# Designing a minibinder against a Hyphomicrobiales surface antigen domain

The target is a surface antigen domain-containing protein from Hyphomicrobiales.

Target sequence: MGGFSIDKAAPDTSTITGSVKQDKPAEADAGKLSDQSTIKSIVSALDFTQWGKKPVPWSNASTGSQGTITSISQTDSNNQLCRRFQTSREAFDGVSIYRGETCMQPGGQWTLTSFAPL

Starting binder: SEEERDDRMERRIERQKEYYKRALERGGGEDRERLRRIIREIEEFLRLFREYRRERRRERRSQ

Predicted structure:
Amino acid sequence: MGGFSIDKAAPDTSTITGSVKQDKPAEADAGKLSDQSTIKSIVSALDFTQWGKKPVPWSNASTGSQGTITSISQTDSNNQLCRRFQTSREAFDGVSIYRGETCMQPGGQWTLTSFAPL
Amino acid sequence: SEEERDDRMERRIERQKEYYKRALERGGGEDRERLRRIIREIEEFLRLFREYRRERRRERRSQ
């Protein structure tokens, strides 16, 4: 990750490397999707028996975004384990609070089922 | 610094809360229930974030 000499690999489309240009809705969405993946991974990995119910800071070096996840709760309804949360998100274009949910799928993978501003 | 960053984030979120409060005071129309819910959720976030900041400051003093 220390190399900054590889700008030739990025396609001009914004679908893969949204952090390069963020002046289109699709490019902004790619950066937000990258942040969502970061947040999902942290929420999904929490050990609810040991986590201590403290806010969890996060950052995403590829987008420059950061924030603090709060209000994480877990429900088990109809044999589906879900975690709901809130997080601040400071991106290059401002700060907002988002509400989100991630749920475990039958294969043990977590899927972000919602992520939206308040 | 982390403290400056946290302070900036808290101030920006406070401004968002005030924006929604002003929208509610201007009538809000059909959005009144939604605006009230948004304001309550921001207030809860701020409560947790302020507690988080207090804990971080306490930990720094104990180091």
């Amino acid at each position: 990750m220390g190399g900054f000499s590889i700008d030739k690999a990025a396609p001009d489309t914004s679908t893969i490397t949204g952090s390069v240009k963020q002046d289109k809705p699709a490019e902004a969405d790619a950066g937000k999707l990258s942040d969502q993946s970061t947040i999902k991974s942290i929420v999904s990995a929490l050990d609810f028996t040991q986590w201590g119910k403290k806010p969890v800071p996060w950052s995403n070096a590829s987008t420059g975004s950061q924030g603090t996840i709060t209000s994480i709760s877990q429900t088990d309804s109809n044999n589906q384990l879900c975690r709901r949360f809130q997080t601040s998100r400071e991106a290059f274009d401002g700060v907002s609070i988002y509400r989100g949910e991630t749920c475990m799928q039958p294969g043990g993978q977590w899927t972000l089922t919602s992520f939206a501003p308040l | 610094s982390e403290e400056e960053r946290d302070d900036r984030m808290e101030r920006r979120i406070e401004r968002q809360k005030e924006y929604y409060k002003r929208a509610l005071e201007r009538g809000g129309g059909e959005d009144r229930e939604r605006l009230r819910r948004i304001i309550r959720e921001i207030e809860e976030f701020l409560r947790l974030f302020r507690e988080y900041r207090r804990e971080r400051r306490r930990e720094r003093r104990s180091q």

All structures and outcomes here are computed, so each statement about binding is a prediction from a modeled interface rather than a measurement.

## The helices over the target's strands

How does the starting binder respond to Q16H/E41D/F45M/F49M? It ranks far worse. On the original helix 1, Q16 hydrogen-bonds to the backbone of target V95. On helix 2, E41 pairs with target Q86 and R99, F45 covers target T70, T87, S88 and I97, and F49 rests on target T68. The variant cannot be placed reliably. Flexible methionines may fit these strands less well than flat rings, but no single substitution can be blamed.

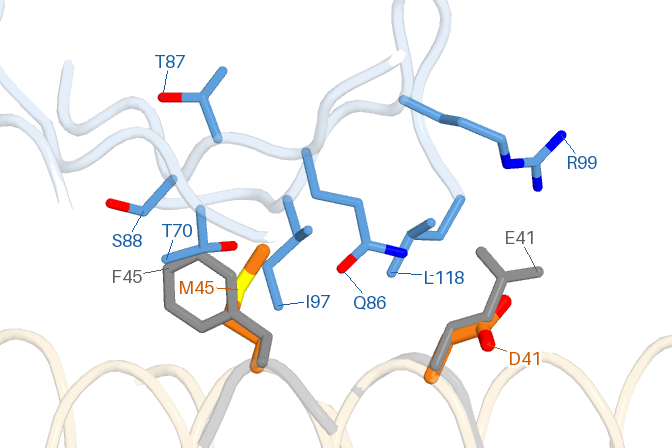
F45M and E41D are laid onto the earlier pose near target T70, Q86, I97 and R99, with old side chains gray, new ones orange and target residues blue. Throughout, dashed lines are the polar contacts of just the one model drawn; the description keeps to bonds found in a majority of the models.

What about I38V/F45I, both on helix 2? The predicted loss is large, with no dependable pose. Binder I38 originally meets target L118, and valine shortens its reach. Isoleucine keeps position 45 hydrophobic but probably cannot span the surface that the ring covers.

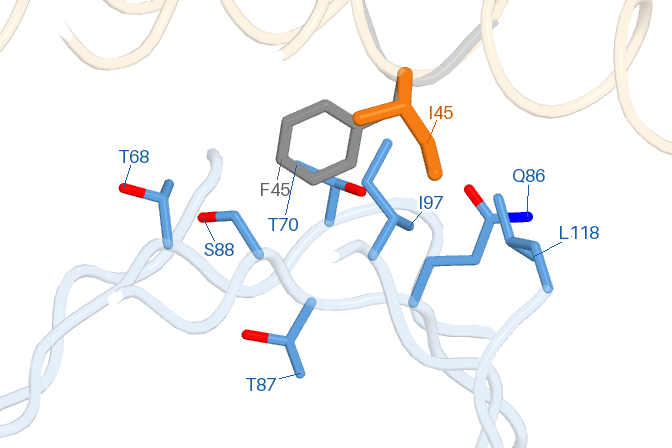
F45I is overlaid on the earlier pose among target T70, T87, S88 and I97.

Where does R12G/F49I land? It ranks better and becomes the running best. Glycine gives up the salt bridge from binder R12 to target E90 and only grazes target V95, while I49 stays against target T68. Elsewhere, binder Q16 moves its hydrogen bond to the backbone of target I97, Y20 gains one to the backbone of target L118, and F45 reaches target Q86. Binder L48 and Y52 lose some packing. The helices may settle more favorably, though neither substitution is tested alone.

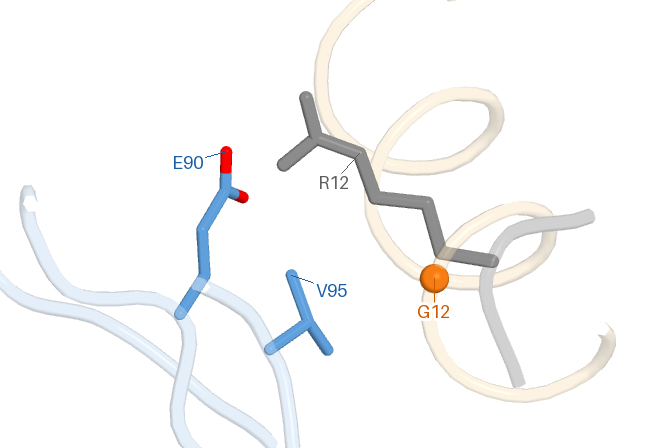
R12G is shown beside target E90 and V95.

## Around target E90, I97 and R99

With R12G/F49I carried forward, what does R8L/E41L do? This design is expected to be a much weaker binder and has no reliable pose. Leucine cannot reproduce the salt bridge from binder R8 to target E90, or that from E41 to target R99. Losing a charge pair on each helix is a plausible cause.

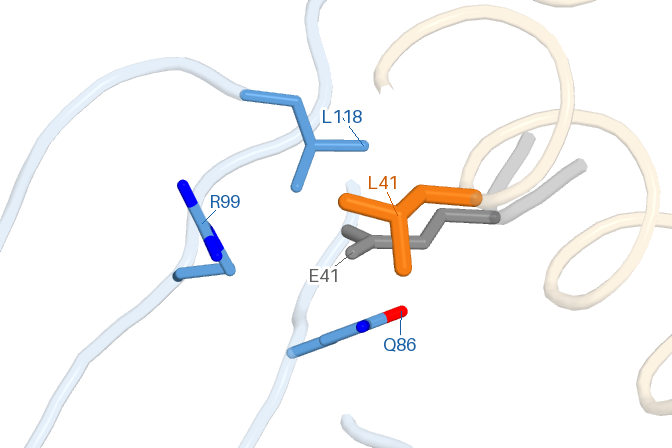
E41L appears with target Q86, R99 and L118.

How does R8K/F45I compare? It ranks far worse, again without a trustworthy placement. Lysine retains the positive charge that faces target E90, whereas isoleucine removes the ring lying across the strands. Suspicion falls on F45I, shared with an earlier large loss, although it has a companion both times.

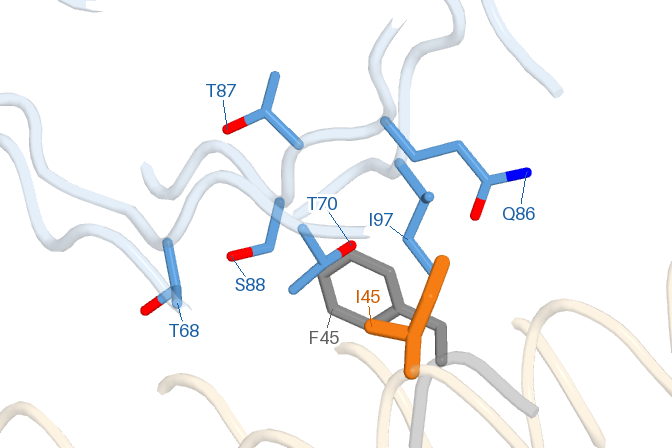
F45I is drawn with target T70, Q86, T87, S88 and I97.

What follows from G12Y/I13L/Q16D/I49Y? The set is predicted to be severely damaging. Binder Y12 and L13 both press on target V95, and Y49 still meets target T68. However, D16 only brushes target V95 and S96, and the hydrogen bonds from binder positions 16 and 20 to the target backbone disappear. A short, charged aspartate may suit this partly hydrophobic strand poorly.

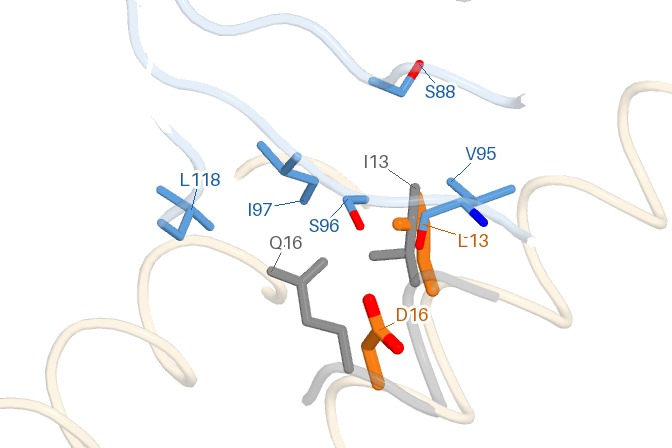
I13L and Q16D are shown near target V95, S96 and I97.

Does I38F/E41W change the prediction? Yes, it brings a large predicted loss, and the binder's position becomes uncertain. Both original residues lean on target L118, where two bulky rings may crowd each other. Tryptophan also lacks the carboxylate that engages target Q86 and R99.

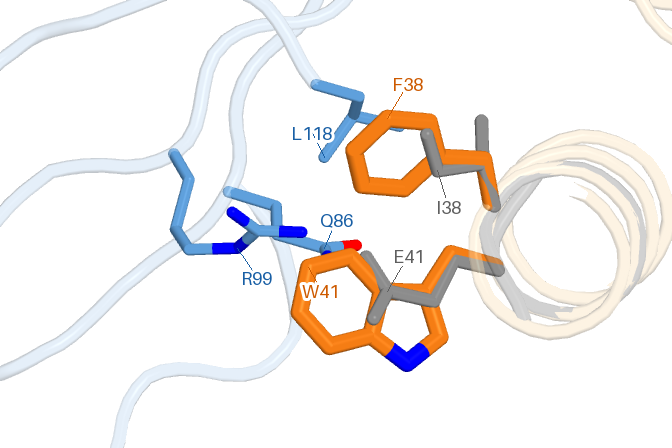
E41W and I38F are laid onto the earlier pose beside target Q86, R99 and L118.

How does Q16K/I42V/L48S/E55A fare? It is predicted to bind worse. Binder K16 stays against target S96 but loses the hydrogen bond to target I97, which V42 still touches. Farther along helix 2, S48 makes only glancing contacts, as leucine does, and A55 loses a faint contact with target K54. The uncompensated bond at position 16 may contribute.

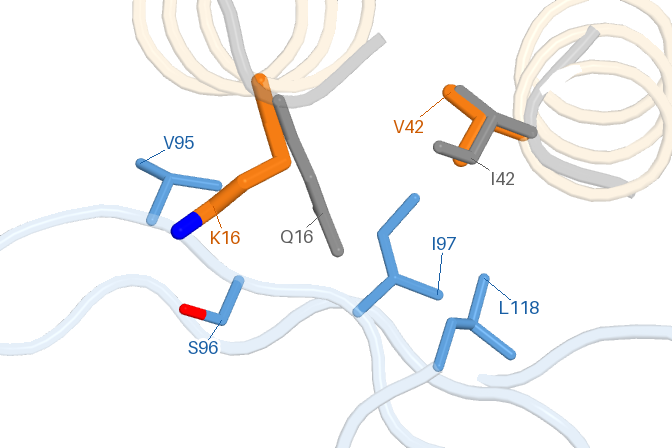
Q16K and I42V appear alongside target V95, S96, I97 and L118.

What happens with E41D/I49K? The design ranks far below the running best. Aspartate keeps the charge but is one carbon shorter, and both the salt bridge to target R99 and the hydrogen bond to target Q86 vanish. Binder K49 still meets target T68, while Y20 loses its bond to target L118. Reach therefore seems to matter at position 41, though the added lysine may also carry a cost.

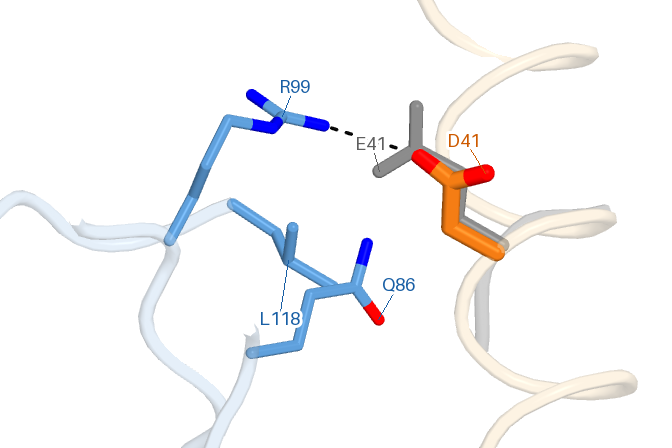
E41D is shown with target Q86, R99 and L118.

And R8N/M9D/I13Y/I42F? Predicted binding is far worse, and no convincing pose emerges. Asparagine removes the charge facing target E90, and aspartate puts an acid where binder M9 lies on target S88. Binder I13 and I42 both contact target I97, so two aromatic replacements may overfill that space.

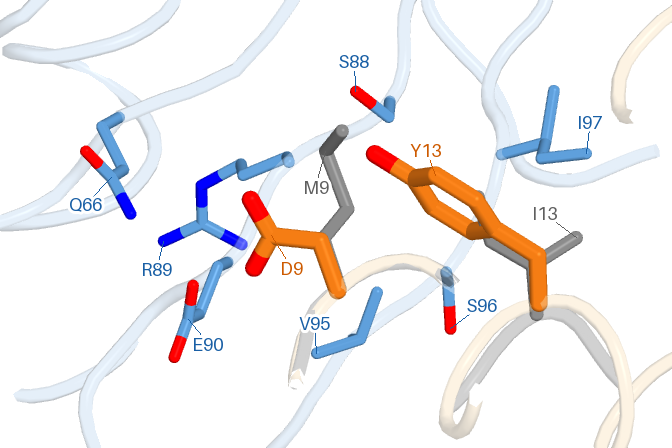
M9D and I13Y are overlaid on the earlier pose near target S88, E90, V95 and I97.

## From target I97 across to T70 and P55

What is the effect of Q16L/L48I? The pair is predicted to be advantageous and joins the running best. Binder L16 trades its hydrogen bond for packing against target I97 while staying on target S96. I48 turns a glancing contact with target T70 into a steady one. Binder Y20 loses its backbone bond here too, which suggests that good nonpolar fit can make up for both hydrogen bonds.

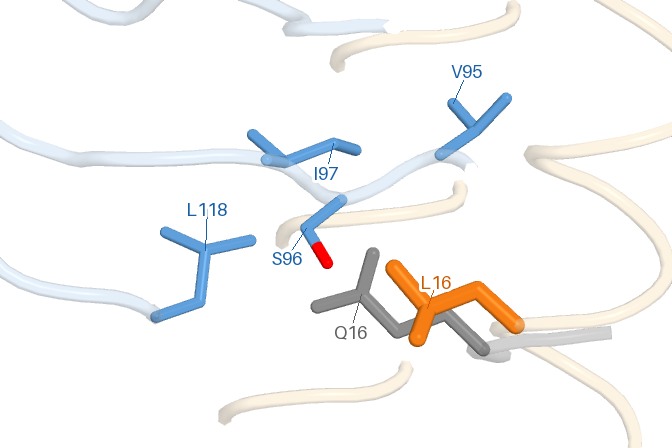
Q16L is drawn beside target V95, S96 and I97.

On that background, how does R8K/L16A/F45Y/E55D rank? It comes out far worse. Binder K8 preserves the salt bridge to target E90, A16 loses steady contact, and position 55 has none before or after. Y45 adds hydrogen bonds to target T68 and S88, and binder E59 pairs with target K54. These extra polar contacts may not repay the loss of leucine packing or the cost of burying a hydroxyl.

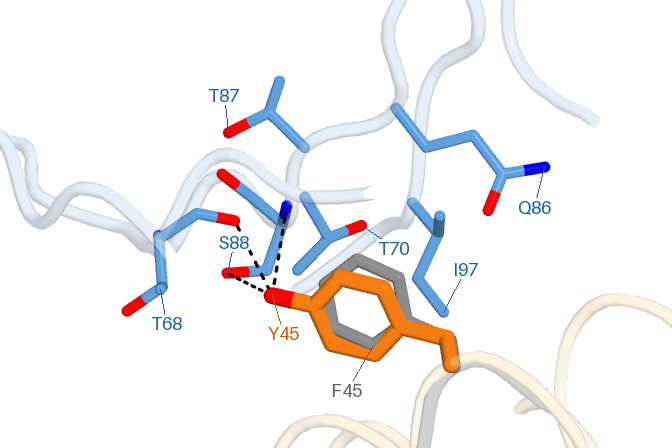
F45Y appears among target T68, T70, S88 and I97.

What does I13L/I42V/I49F/Y52W bring? It gives a predicted gain and becomes the running best. Binder L13 firms up marginal contacts with target V95 and I97, while V42 and F49 maintain those with target I97 and T68, respectively. Where Y52 meets only target P55, the larger W52 also covers target P57 and T68. Aromatic faces often pack well on proline, but the gain belongs to the four substitutions together.

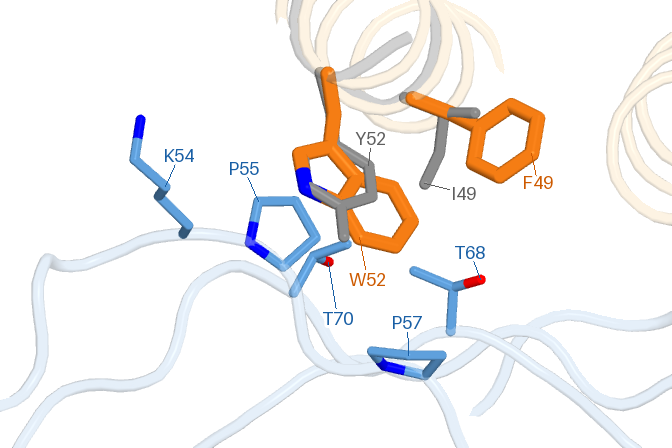
Y52W and I49F are shown with target P55, P57 and T68.

## Along the length of both helices

Does E3D/E25A shift the ranking? It is predicted to be tolerated, ranking about the same, and is not kept. Neither helix 1 position holds a steady target contact before or after, which fits the result.

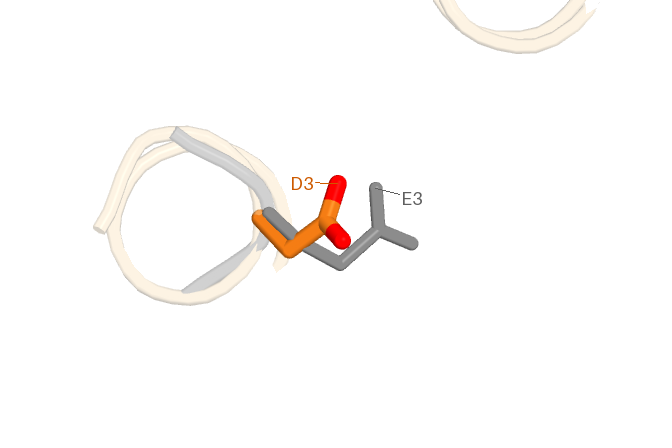
E3D is shown with no target residue near enough to draw.

What of K17R/E59R? The ranking is essentially unchanged, and the running best stays. These positions, one on each helix, have no lasting target contact in either design, which may explain why even a charge reversal matters little.

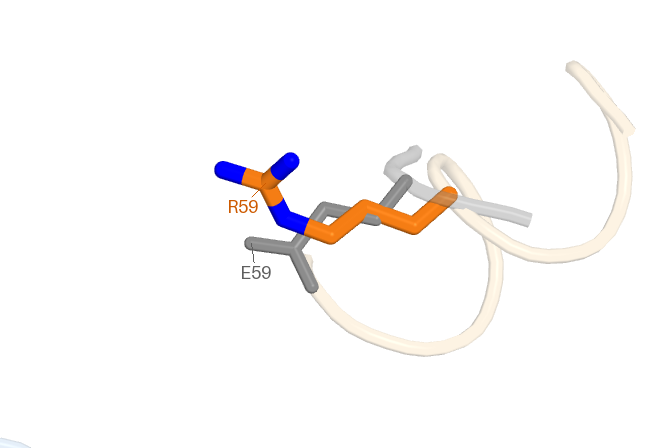
E59R appears with no target residue within drawing range.

How does R8V/L16V/E41P/F45I turn out? A much weaker binder is expected, with no reliable placement. The substitutions remove the charged partners of target E90 and R99 and shrink two side chains lying on target I97. Proline may also distort helix 2, so several explanations overlap.

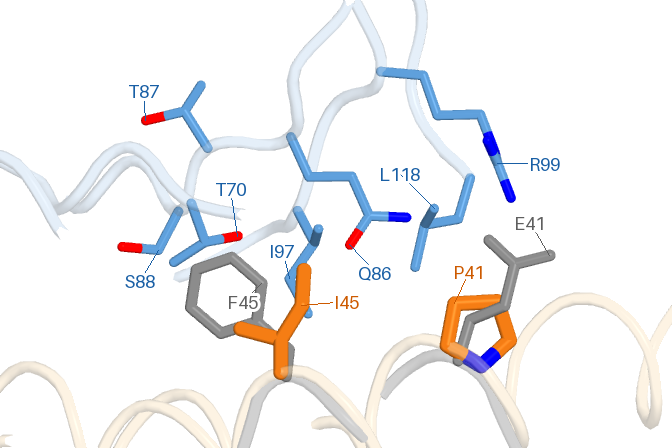
F45I and E41P are laid onto the earlier pose near target T70, Q86, I97 and R99.

Where does Y19R/Y20F rank? It is roughly level with the running best and is not adopted. Neither helix 1 tyrosine has a steady target contact beforehand. Afterward, R19 still has none and F20 merely skims target L118.

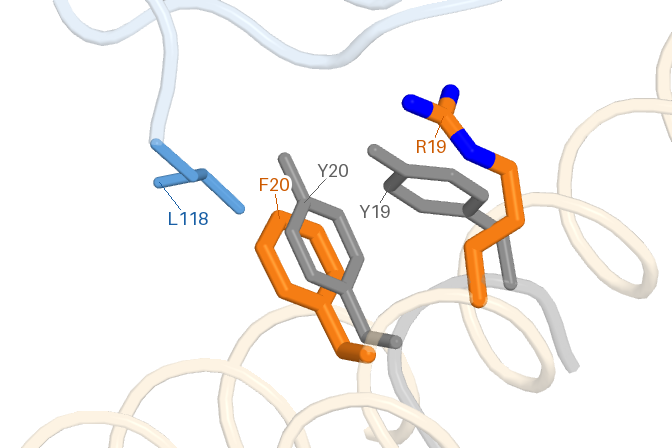
Y19R and Y20F are drawn with target L118.

## The whole interface

The overall best design carries R12G/I13L/Q16L/I42V/L48I/Y52W, with position 49 back at its original phenylalanine. It ranks far better than the start, and its interface is predicted with confidence.

Final binder: SEEERDDRMERGLERLKEYYKRALERGGGEDRERLRRIIREVEEFLRIFREWRRERRRERRSQ

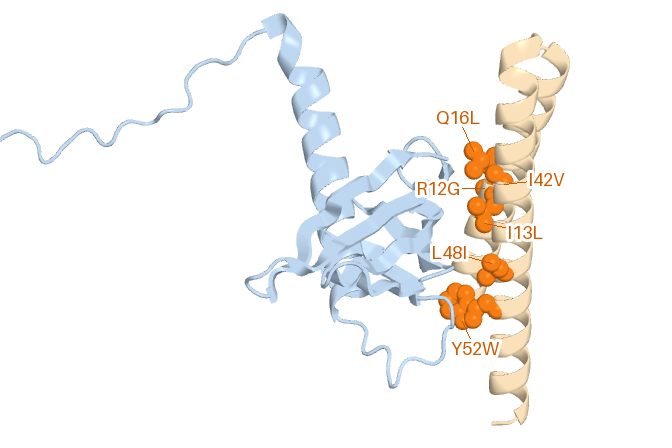
The final complex shows the target in pale blue and the binder in pale orange, with side chains that differ from the start as orange spheres.

The predictions favor a hydrophobic binder face across the target's strands. F45 spans target T70, Q86, T87, S88 and I97, while medium-sized aliphatic side chains at binder positions 13, 16 and 42 gather around target I97. M9 covers target S88 and V95, I38 meets target L118, and I48 meets target T70. F49 rests on target T68, and the broad ring of W52 extends the face to target P55 and P57.

They also favor matching charges around that face: a positive residue at binder position 8 for target E90, and glutamate at 41, long enough to reach target Q86 and R99. The final model adds a salt bridge from binder E55 to target K54, whose importance is less clear.

The predictions argue against replacing binder F45 or E41, putting small or charged residues at 16, and crowding positions 13, 38 and 42 with aromatic rings. Because every design changes several residues at once, each of these preferences remains an inference.